Scientist: The target is an asparagine synthetase domain-containing protein: MNACVLYSGGKDSSLAAVMLQRLGIQPELVTVNFGIHDSWKPASEAAASLGFPHRVLKLGDEILMDAAETIINDGFPNNGIKHIHRMAVEAAATEYDMVADGTRRDDRTPKLTRDEIQSLEDRLNIEYVNLDGLGHRTVNRLASMLFSLRRERSSIDNSSDYEVEVRLLLEEMGHSSESFFPVHFQTRVTGWNTKMKEDAK

The starting minibinder is: RRRRRRRRRRRRRREERGGGLSSAERRRIRERALELLREWVALLLEQASDDDDDDDLREVLRELTETMEDIIDYIV

The two are predicted to dock like this:
């Protein structure tokens, strides 16, 4: 079994990685990058802090261009980000038998539908796995229990989600990225929770 | 229940196509899922304090238990 987690360095995708590992499925943590900014580096640091192997999966900038055009035409980011996510899963499926990510039941970002997942799994002969059974409260409690976390304002220097390169491209194209992506905070994994290690004695 | 039937149907279709995990691998994953559930439930209960929202903790434990049961049923 060759498995990956589409990885951002945040608590959700880190929890997905830990769950697979605990089930005996050793994943490689994979960050998609389009080549316009080294936004993969925070995710690489987070993976290293947890002891997981990490790599970058480079995708063609035509996918990023298509997403940016969709966002501009729509006036909101949802369909563009979903397009990137679908393409990321499809690209990973060429190299992995199982593709996982940190998508939660109550995630606000667009999700692949059950029909889309089934079609993708059948066509590409993979298993797609996420956190669909878990809401944000469950993920937050488990993540706080398992990880050392840092809450900080999201920026191009500390985030590895798809949004980083999309924002940069939109600004290069003459658009204010804040029109589509509000300023927000993120929670980044910085290692395992040391209190749990002490209590486990 | 409809969720469990869909997951079982999806697993059966995958097995019919010749993909997926061996029977031995599925049994090991089931055993680890049960162990993980016991461990994480125990830790969540240990961390609970008088300050915790009982409804919030109950929902967390329910979601975790259902998710692990789905993994156990789906994979095995």
């Amino acid at each position: 079994m060759n498995a990956c987690v589409l990885y951002s360095g945040g608590k959700d995708s880190s929890l997905a990685a830990v769950m697979l590992q605990r089930l005996g499925i050793q994943p490689e943590l994979v960050t998609v990058n389009f080549g316009i900014h080294d936004s993969w580096k925070p995710a690489s640091e987070a993976a290293a802090s947890l002891g997981f192997p990490h790599r970058v999966l480079k995708l063609g900038d035509e996918i990023l261009m298509d997403a940016a055009e969709t966002i501009i035409n729509d006036g909101f980011p949802n369909n563009g980000i979903k397009h990137i996510h679908r393409m990321a899963v499809e690209a990973a499926a060429t190299e992995y038998d199982m593709v996982a990510d940190g998508t939660r039941r109550d995630d606000r970002t667009p999700k692949l539908t059950r029909d889309e997942i089934q079609s993708l799994e059948d066509r590409l002969n993979i298993e797609y796995v996420n956190l669909d059974g878990l809401g944000h409260r469950t993920v937050n409690r488990l993540a706080s229990m398992l990880f050392s976390l840092r809450r900080e304002r999201s920026s191009i220097d500390n985030s590895s989600d798809y949004e980083v390169e999309v924002r940069l491209l939109l600004e290069e194209m003459g658009h204010s990225s804040e029109s589509f992506f509000p300023v927000h905070f993120q929670t980044r994994v910085t290692g395992w929770n040391t209190k749990m290690k002490e209590d486990a004695k | 229940r409809r969720r469990r039937r869909r997951r079982r149907r999806r697993r059966r279709r995958r097995e019919e196509r010749g993909g997926g995990l061996s029977s031995a691998e599925r049994r090991r994953i089931r055993e680890r899922a049960l162990e993980l559930l016991r461990e994480w439930v125990a830790l969540l209960l240990e961390q609970a304090s008088d300050d915790d929202d009982d409804d919030d903790l109950r929902e967390v434990l329910r979601e975790l238990t259902e998710t692990m049961e789905d993994i156990i049923d789906y994979i095995v």

Colleague: All structures and binding outcomes here are computed predictions, not laboratory measurements.

Scientist: What do the binder changes Ala33→Tyr, Glu63→Asp and Leu64→Met do? Glu63 pairs with target Arg105; Ala33 grazes target Leu23, and Leu64 target Leu142.

Colleague: Predicted affinity is about unchanged, so the start remains our template. The pose shifts, with Tyr33 against target Met19 and Met64 against target Thr138 and Leu142. The shorter Asp63 keeps the salt bridge.

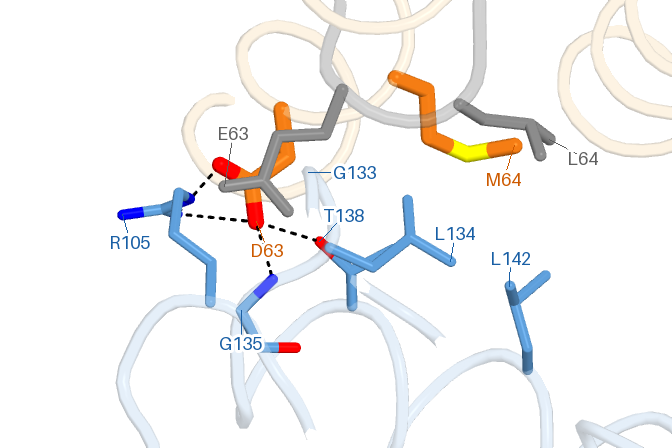
Glu63→Asp and Leu64→Met, with old side chains gray, new ones orange, and target residues, including Arg105 and Leu142, blue. Throughout, dashed lines are the polar contacts of just the one model drawn; a bond that most other predictions lack is treated as absent in the text.

Scientist: And Arg13→Trp with Asp52→Gly? The arginine brushes target Gln118; the aspartate pairs with target Arg141.

Colleague: The predicted effect is neutral. Trp13 only skims target Asp122 and Gly52 loses the bridge, which seems dispensable.

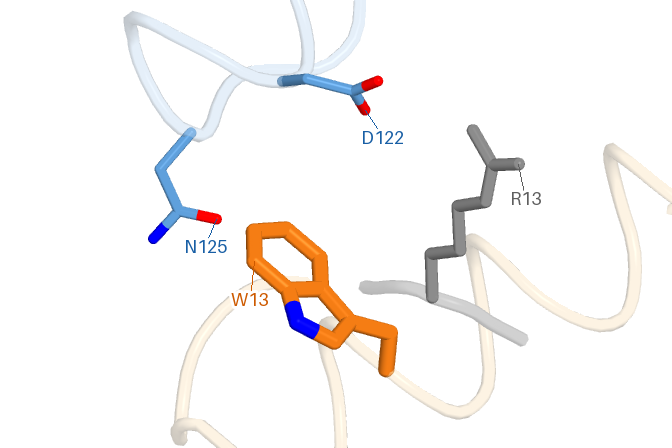
Arg13→Trp near target Asp122 and Asn125.

Scientist: What about Arg17→Tyr and Asp56→Ser? Arg17 bridges to target Asp122, and Asp56 to target Arg137 and Arg141.

Colleague: They are predicted to be harmless. Those bridges vanish, perhaps cheaply because water competes for exposed charges.

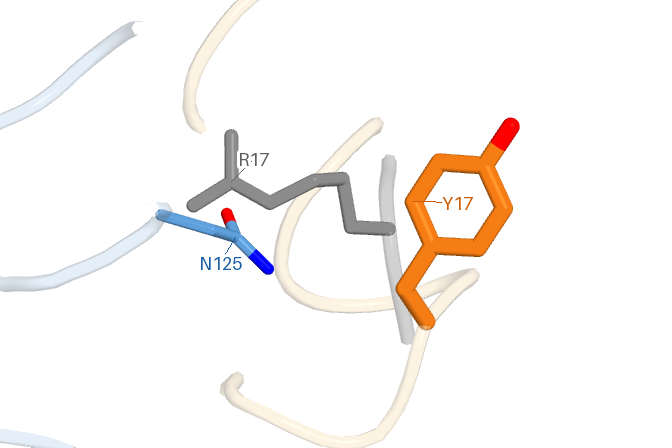
Arg17→Tyr beside target Asn125.

Scientist: Take Arg17→Lys, Leu21→Ser and Arg32→Ile, where the originals meet target Asp122, Met1 and Leu23 respectively.

Colleague: This design scores level with the template. Lys17 hydrogen-bonds to target Asn125's backbone, while the other two lose packing that apparently matters little.

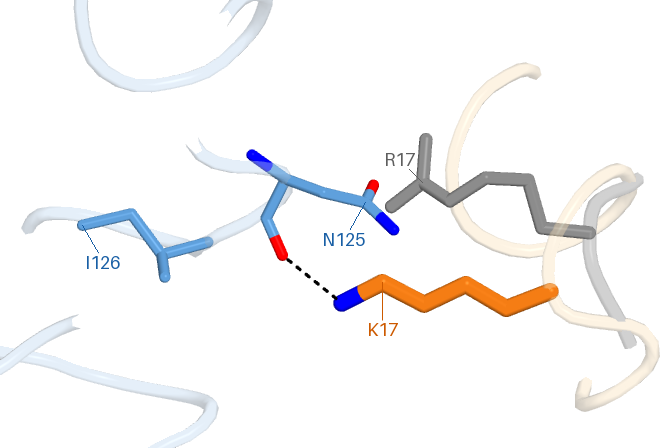
Arg17→Lys near target Asn125 and Ile126.

Scientist: Arg10→Asn and Arg14→Lys replace two partners of target Glu121. What follows?

Colleague: Predicted affinity hardly moves. Asn10 disengages, but Lys14 stays positive and pairs with target Glu121 and Glu127, possibly compensating.

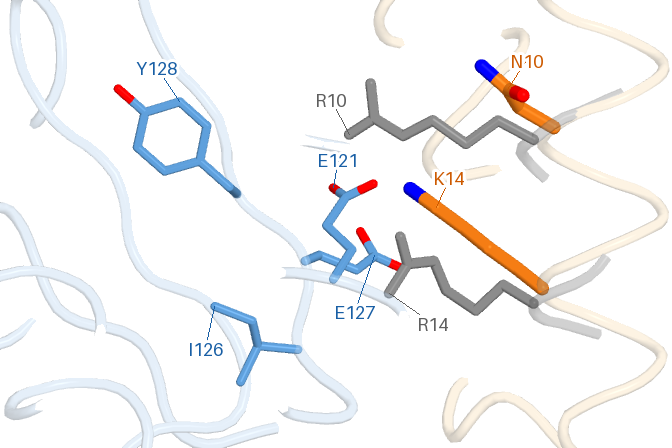
Arg14→Lys and Arg10→Asn by target Glu121 and Glu127.

Scientist: And Arg32→Tyr, Asp52→Phe and Asp56→Ala? Arg32 lies against target Leu23 and Gly24, and both aspartates pair with target Arg141.

Colleague: Predicted affinity is far lower, with no reliable binding arrangement. Each position tolerates another substitution, so the aromatic bulk, or losing both acids together, may be responsible.

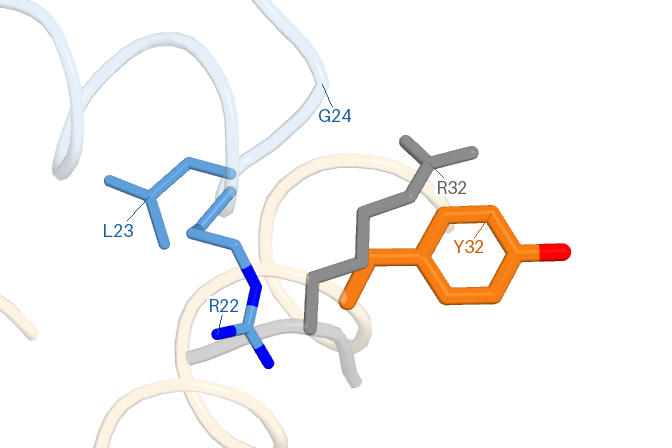
Arg32→Tyr overlaid on the template's pose, near target Arg22, Leu23 and Gly24.

Scientist: How about Trp40→Tyr, Leu57→Tyr and Val60→Arg? Trp40 nestles among target Leu15, Met19, Leu142, Met145 and Leu146. Leu57 grazes target Arg141, and Val60 rests on target Arg137, Thr138 and Arg141.

Colleague: They are predicted to destabilize the complex greatly, leaving its geometry uncertain. Tyrosine may underfill tryptophan's hydrophobic site, and Arg60 would face like charges, but neither change is isolated.

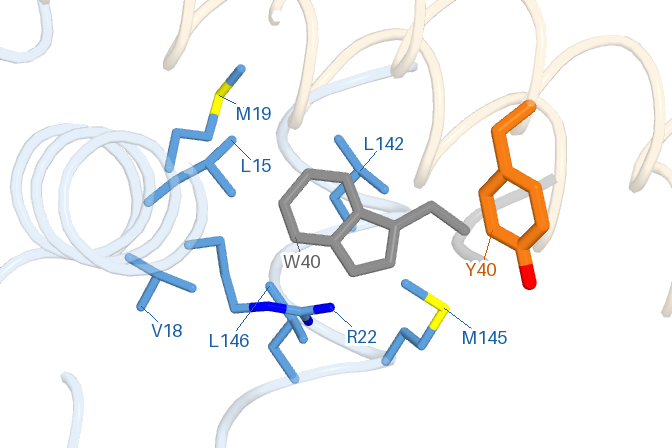
Trp40→Tyr overlaid on the template's pose, among target Met19, Leu142 and Leu146.

Scientist: What of Arg7→His and Ile71→Met? Arg7 has no lasting contact; Ile71, on the binder's third helix, touches target Leu23.

Colleague: Predicted affinity is higher, and this design becomes the template. The pose shifts, and Met71 reaches target Met19 and Val129 as well as Leu23. Since His7 remains unengaged, the likelier contributor is methionine, whose long, flexible side chain suits this hydrophobic patch.

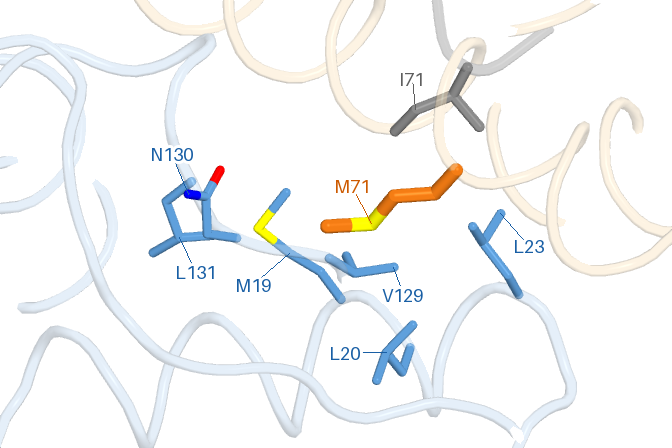
Ile71→Met among target Met19, Leu23 and Val129.

Scientist: Consider Glu63→Asn and Ile72→Trp. Glu63 pairs with target Arg105 and hydrogen-bonds to target Gly135 and Thr138; Ile72 contacts target Leu23.

Colleague: The design scores alongside the new template. Asn63 loses those polar bonds, while Trp72 keeps the Leu23 contact. A new bridge from binder Asp54 to target Arg141 may offset the loss.

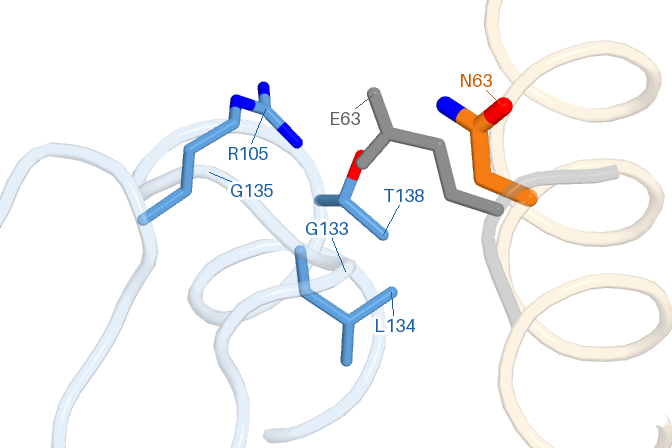
Glu63→Asn near target Arg105, Gly135 and Thr138.

Scientist: And Arg9→Glu, Arg13→Lys and Glu63→Gln? Both arginines now pair with target Asp122, and Glu63 with target Arg105.

Colleague: Little changes in predicted affinity. All three positions lose their bridges, though Gln63 retains the hydrogen bonds, suggesting its predecessor's charge is optional.

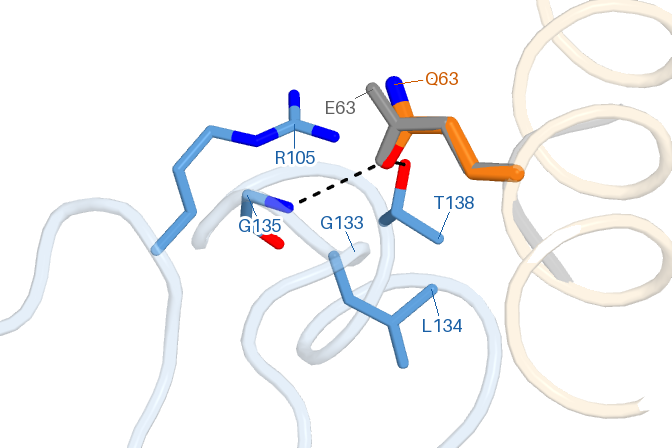
Glu63→Gln beside target Arg105, Gly135 and Thr138.

Scientist: What about Arg14→Ala, Trp40→Tyr and Leu43→Ile? Arg14 pairs with target Glu127, Trp40 sits against target Val18, Met19, Arg22 and Leu146, and Leu43 meets target Asp199 and Ala200.

Colleague: The predicted effect is strongly negative, and the binder cannot be placed with confidence. Trp40→Tyr again accompanies a large drop, suggesting the larger ring matters, though it never changes alone.

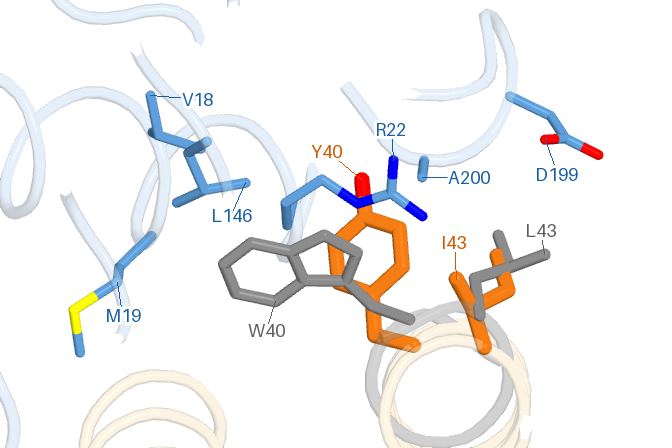
Trp40→Tyr and Leu43→Ile overlaid on the template's pose, near target Met19, Leu146 and Asp199.

Scientist: Take Glu63→Asp and Ile72→Leu, whose originals contact target Arg105 and Leu23 respectively.

Colleague: This design scores below the template. Asp63 keeps glutamate's contacts, but Leu72 leaves target Leu23. Aspartate is tolerated in an earlier design, so the lost packing is the likelier cause.

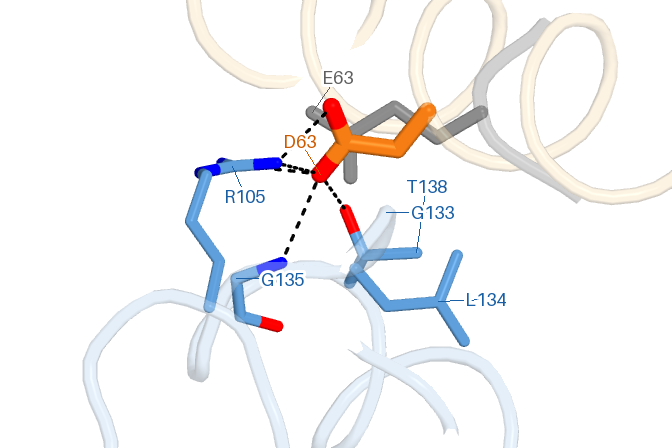
Glu63→Asp near target Arg105, Leu134 and Thr138.

Scientist: And Arg14→Gln with Arg17→Thr? Both arginines pair with target Glu127, and Arg17 also hydrogen-bonds to target Asn125.

Colleague: The pair is predicted to be harmless. Neither replacement holds a contact, so these first-helix interactions appear expendable.

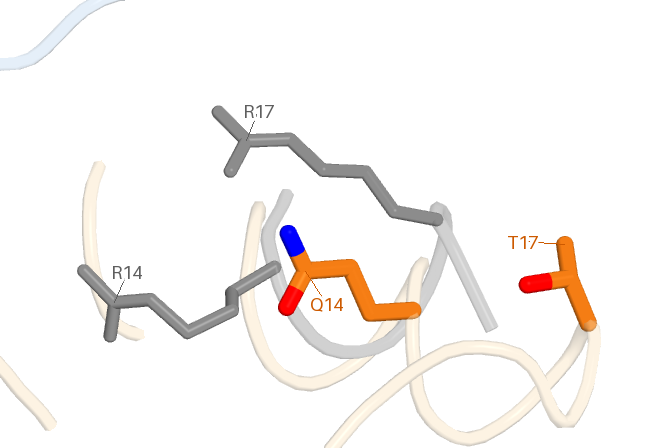
Arg17→Thr and Arg14→Gln, with no target residue close enough to show.

Scientist: What do Arg10→Gly and Asp70→Glu do? Arg10 bridges to target Glu121 and Glu127; Asp70 has no regular partner.

Colleague: Predicted affinity stays similar. Gly10 merely brushes target Glu127 and Glu70 remains free, while binder Arg13 gains contacts with target Asn125 and Ile126, perhaps compensating.

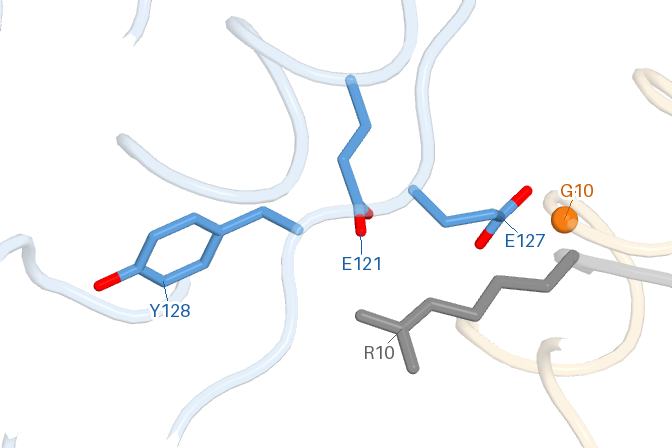
Arg10→Gly near target Glu121, Glu127 and Tyr128.

Scientist: Consider Leu36→Asn, Leu43→Arg and Leu64→His. Leu36 skims target Leu23, Leu43 meets target Asp199, and Leu64 lies against target Met19 and Leu142.

Colleague: They are predicted to be very harmful, and no dependable pose emerges. Polar histidine may suit that greasy site poorly, unlike leucine or methionine, though all three changes could contribute.

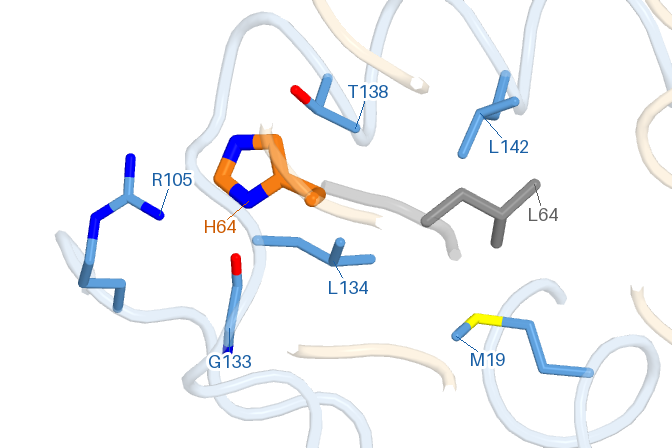
Leu64→His overlaid on the template's pose, near target Met19, Leu134 and Leu142.

Scientist: How about Arg2→Asp, Arg13→Tyr and Glu63→Asn? Arg2 sits by the like-charged target Arg114, Arg13 pairs with target Glu121, Asp122 and Glu127, and Glu63 with target Arg105.

Colleague: The predicted effect is neutral. Asp2 and Tyr13 disengage, while Asn63 hydrogen-bonds to target Thr138. Relieved repulsion might balance the lost bridges, or neither may matter much.

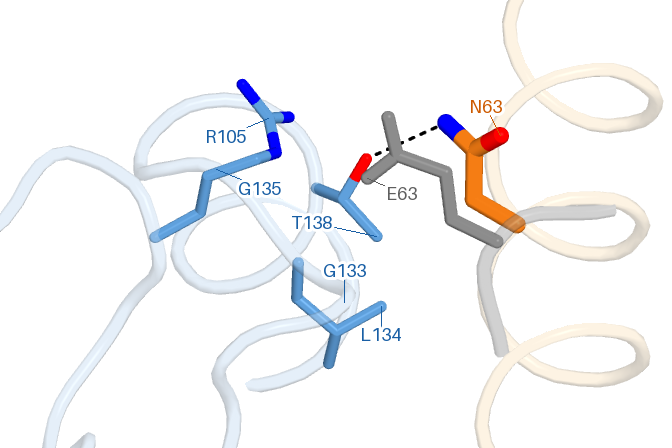
Glu63→Asn by target Arg105 and Thr138.

Scientist: And Leu43→Lys, Gln47→Glu and Tyr74→Lys? Leu43 meets target Asp199 and Ala200, Gln47 hydrogen-bonds to the backbone of target Lys195 and Lys197, and Tyr74 rests on target Met98, Glu127 and Val129.

Colleague: They are predicted to stabilize the complex and are carried forward. Lys43 forms a salt bridge with target Asp199. Lys74 pairs with target Glu121 and hydrogen-bonds to target Tyr128's backbone, while still lying along target Glu127 and Val129. Glu47 loses the hydrogen bonds but keeps touching target Met196. The lysines plausibly help by combining packing with complementary charge, though no change is isolated.

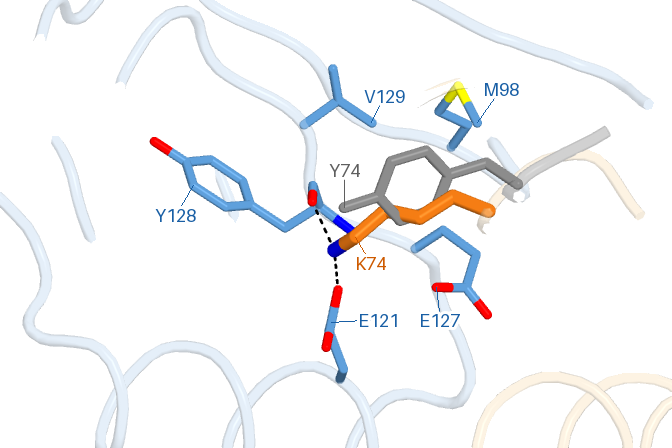
Tyr74→Lys among target Glu121, Glu127, Tyr128 and Val129.

Scientist: Which design is best overall?

Colleague: That one, whose predicted affinity is higher than the start's. It carries Arg7→His, Leu43→Lys, Gln47→Glu, Ile71→Met and Tyr74→Lys: RRRRRRHRRRRRRREERGGGLSSAERRRIRERALELLREWVAKLLEEASDDDDDDDLREVLRELTETMEDMIDKIV

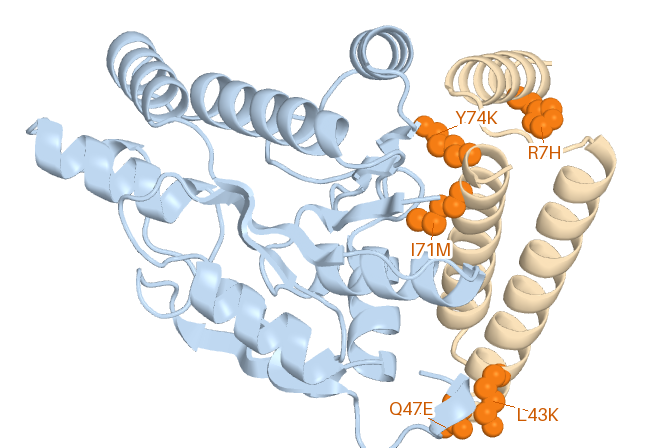
The final complex, with the target pale blue, the binder pale orange and changed side chains as orange spheres.

Scientist: What does this target want from a binder?

Colleague: The predictions favor hydrophobic coverage of target Met19, Leu23, Val129, Leu142 and Leu146 by the binder's second and third helices. That means tryptophan at 40, nonpolar residues at 60 and 64, methionine at 71, and a side chain at 72 that reaches target Leu23. Around that core, they favor lysines at 43 and 74, facing target Asp199 and Glu121.

Binder position 63 accepts acids or amides, and the first helix's arginines tolerate many replacements. Judging from combined changes, avoid shrinking binder Trp40, putting arginine at 60 or leucine at 72, making 36 and 64 polar, or removing both acids at 52 and 56 while adding aromatic bulk.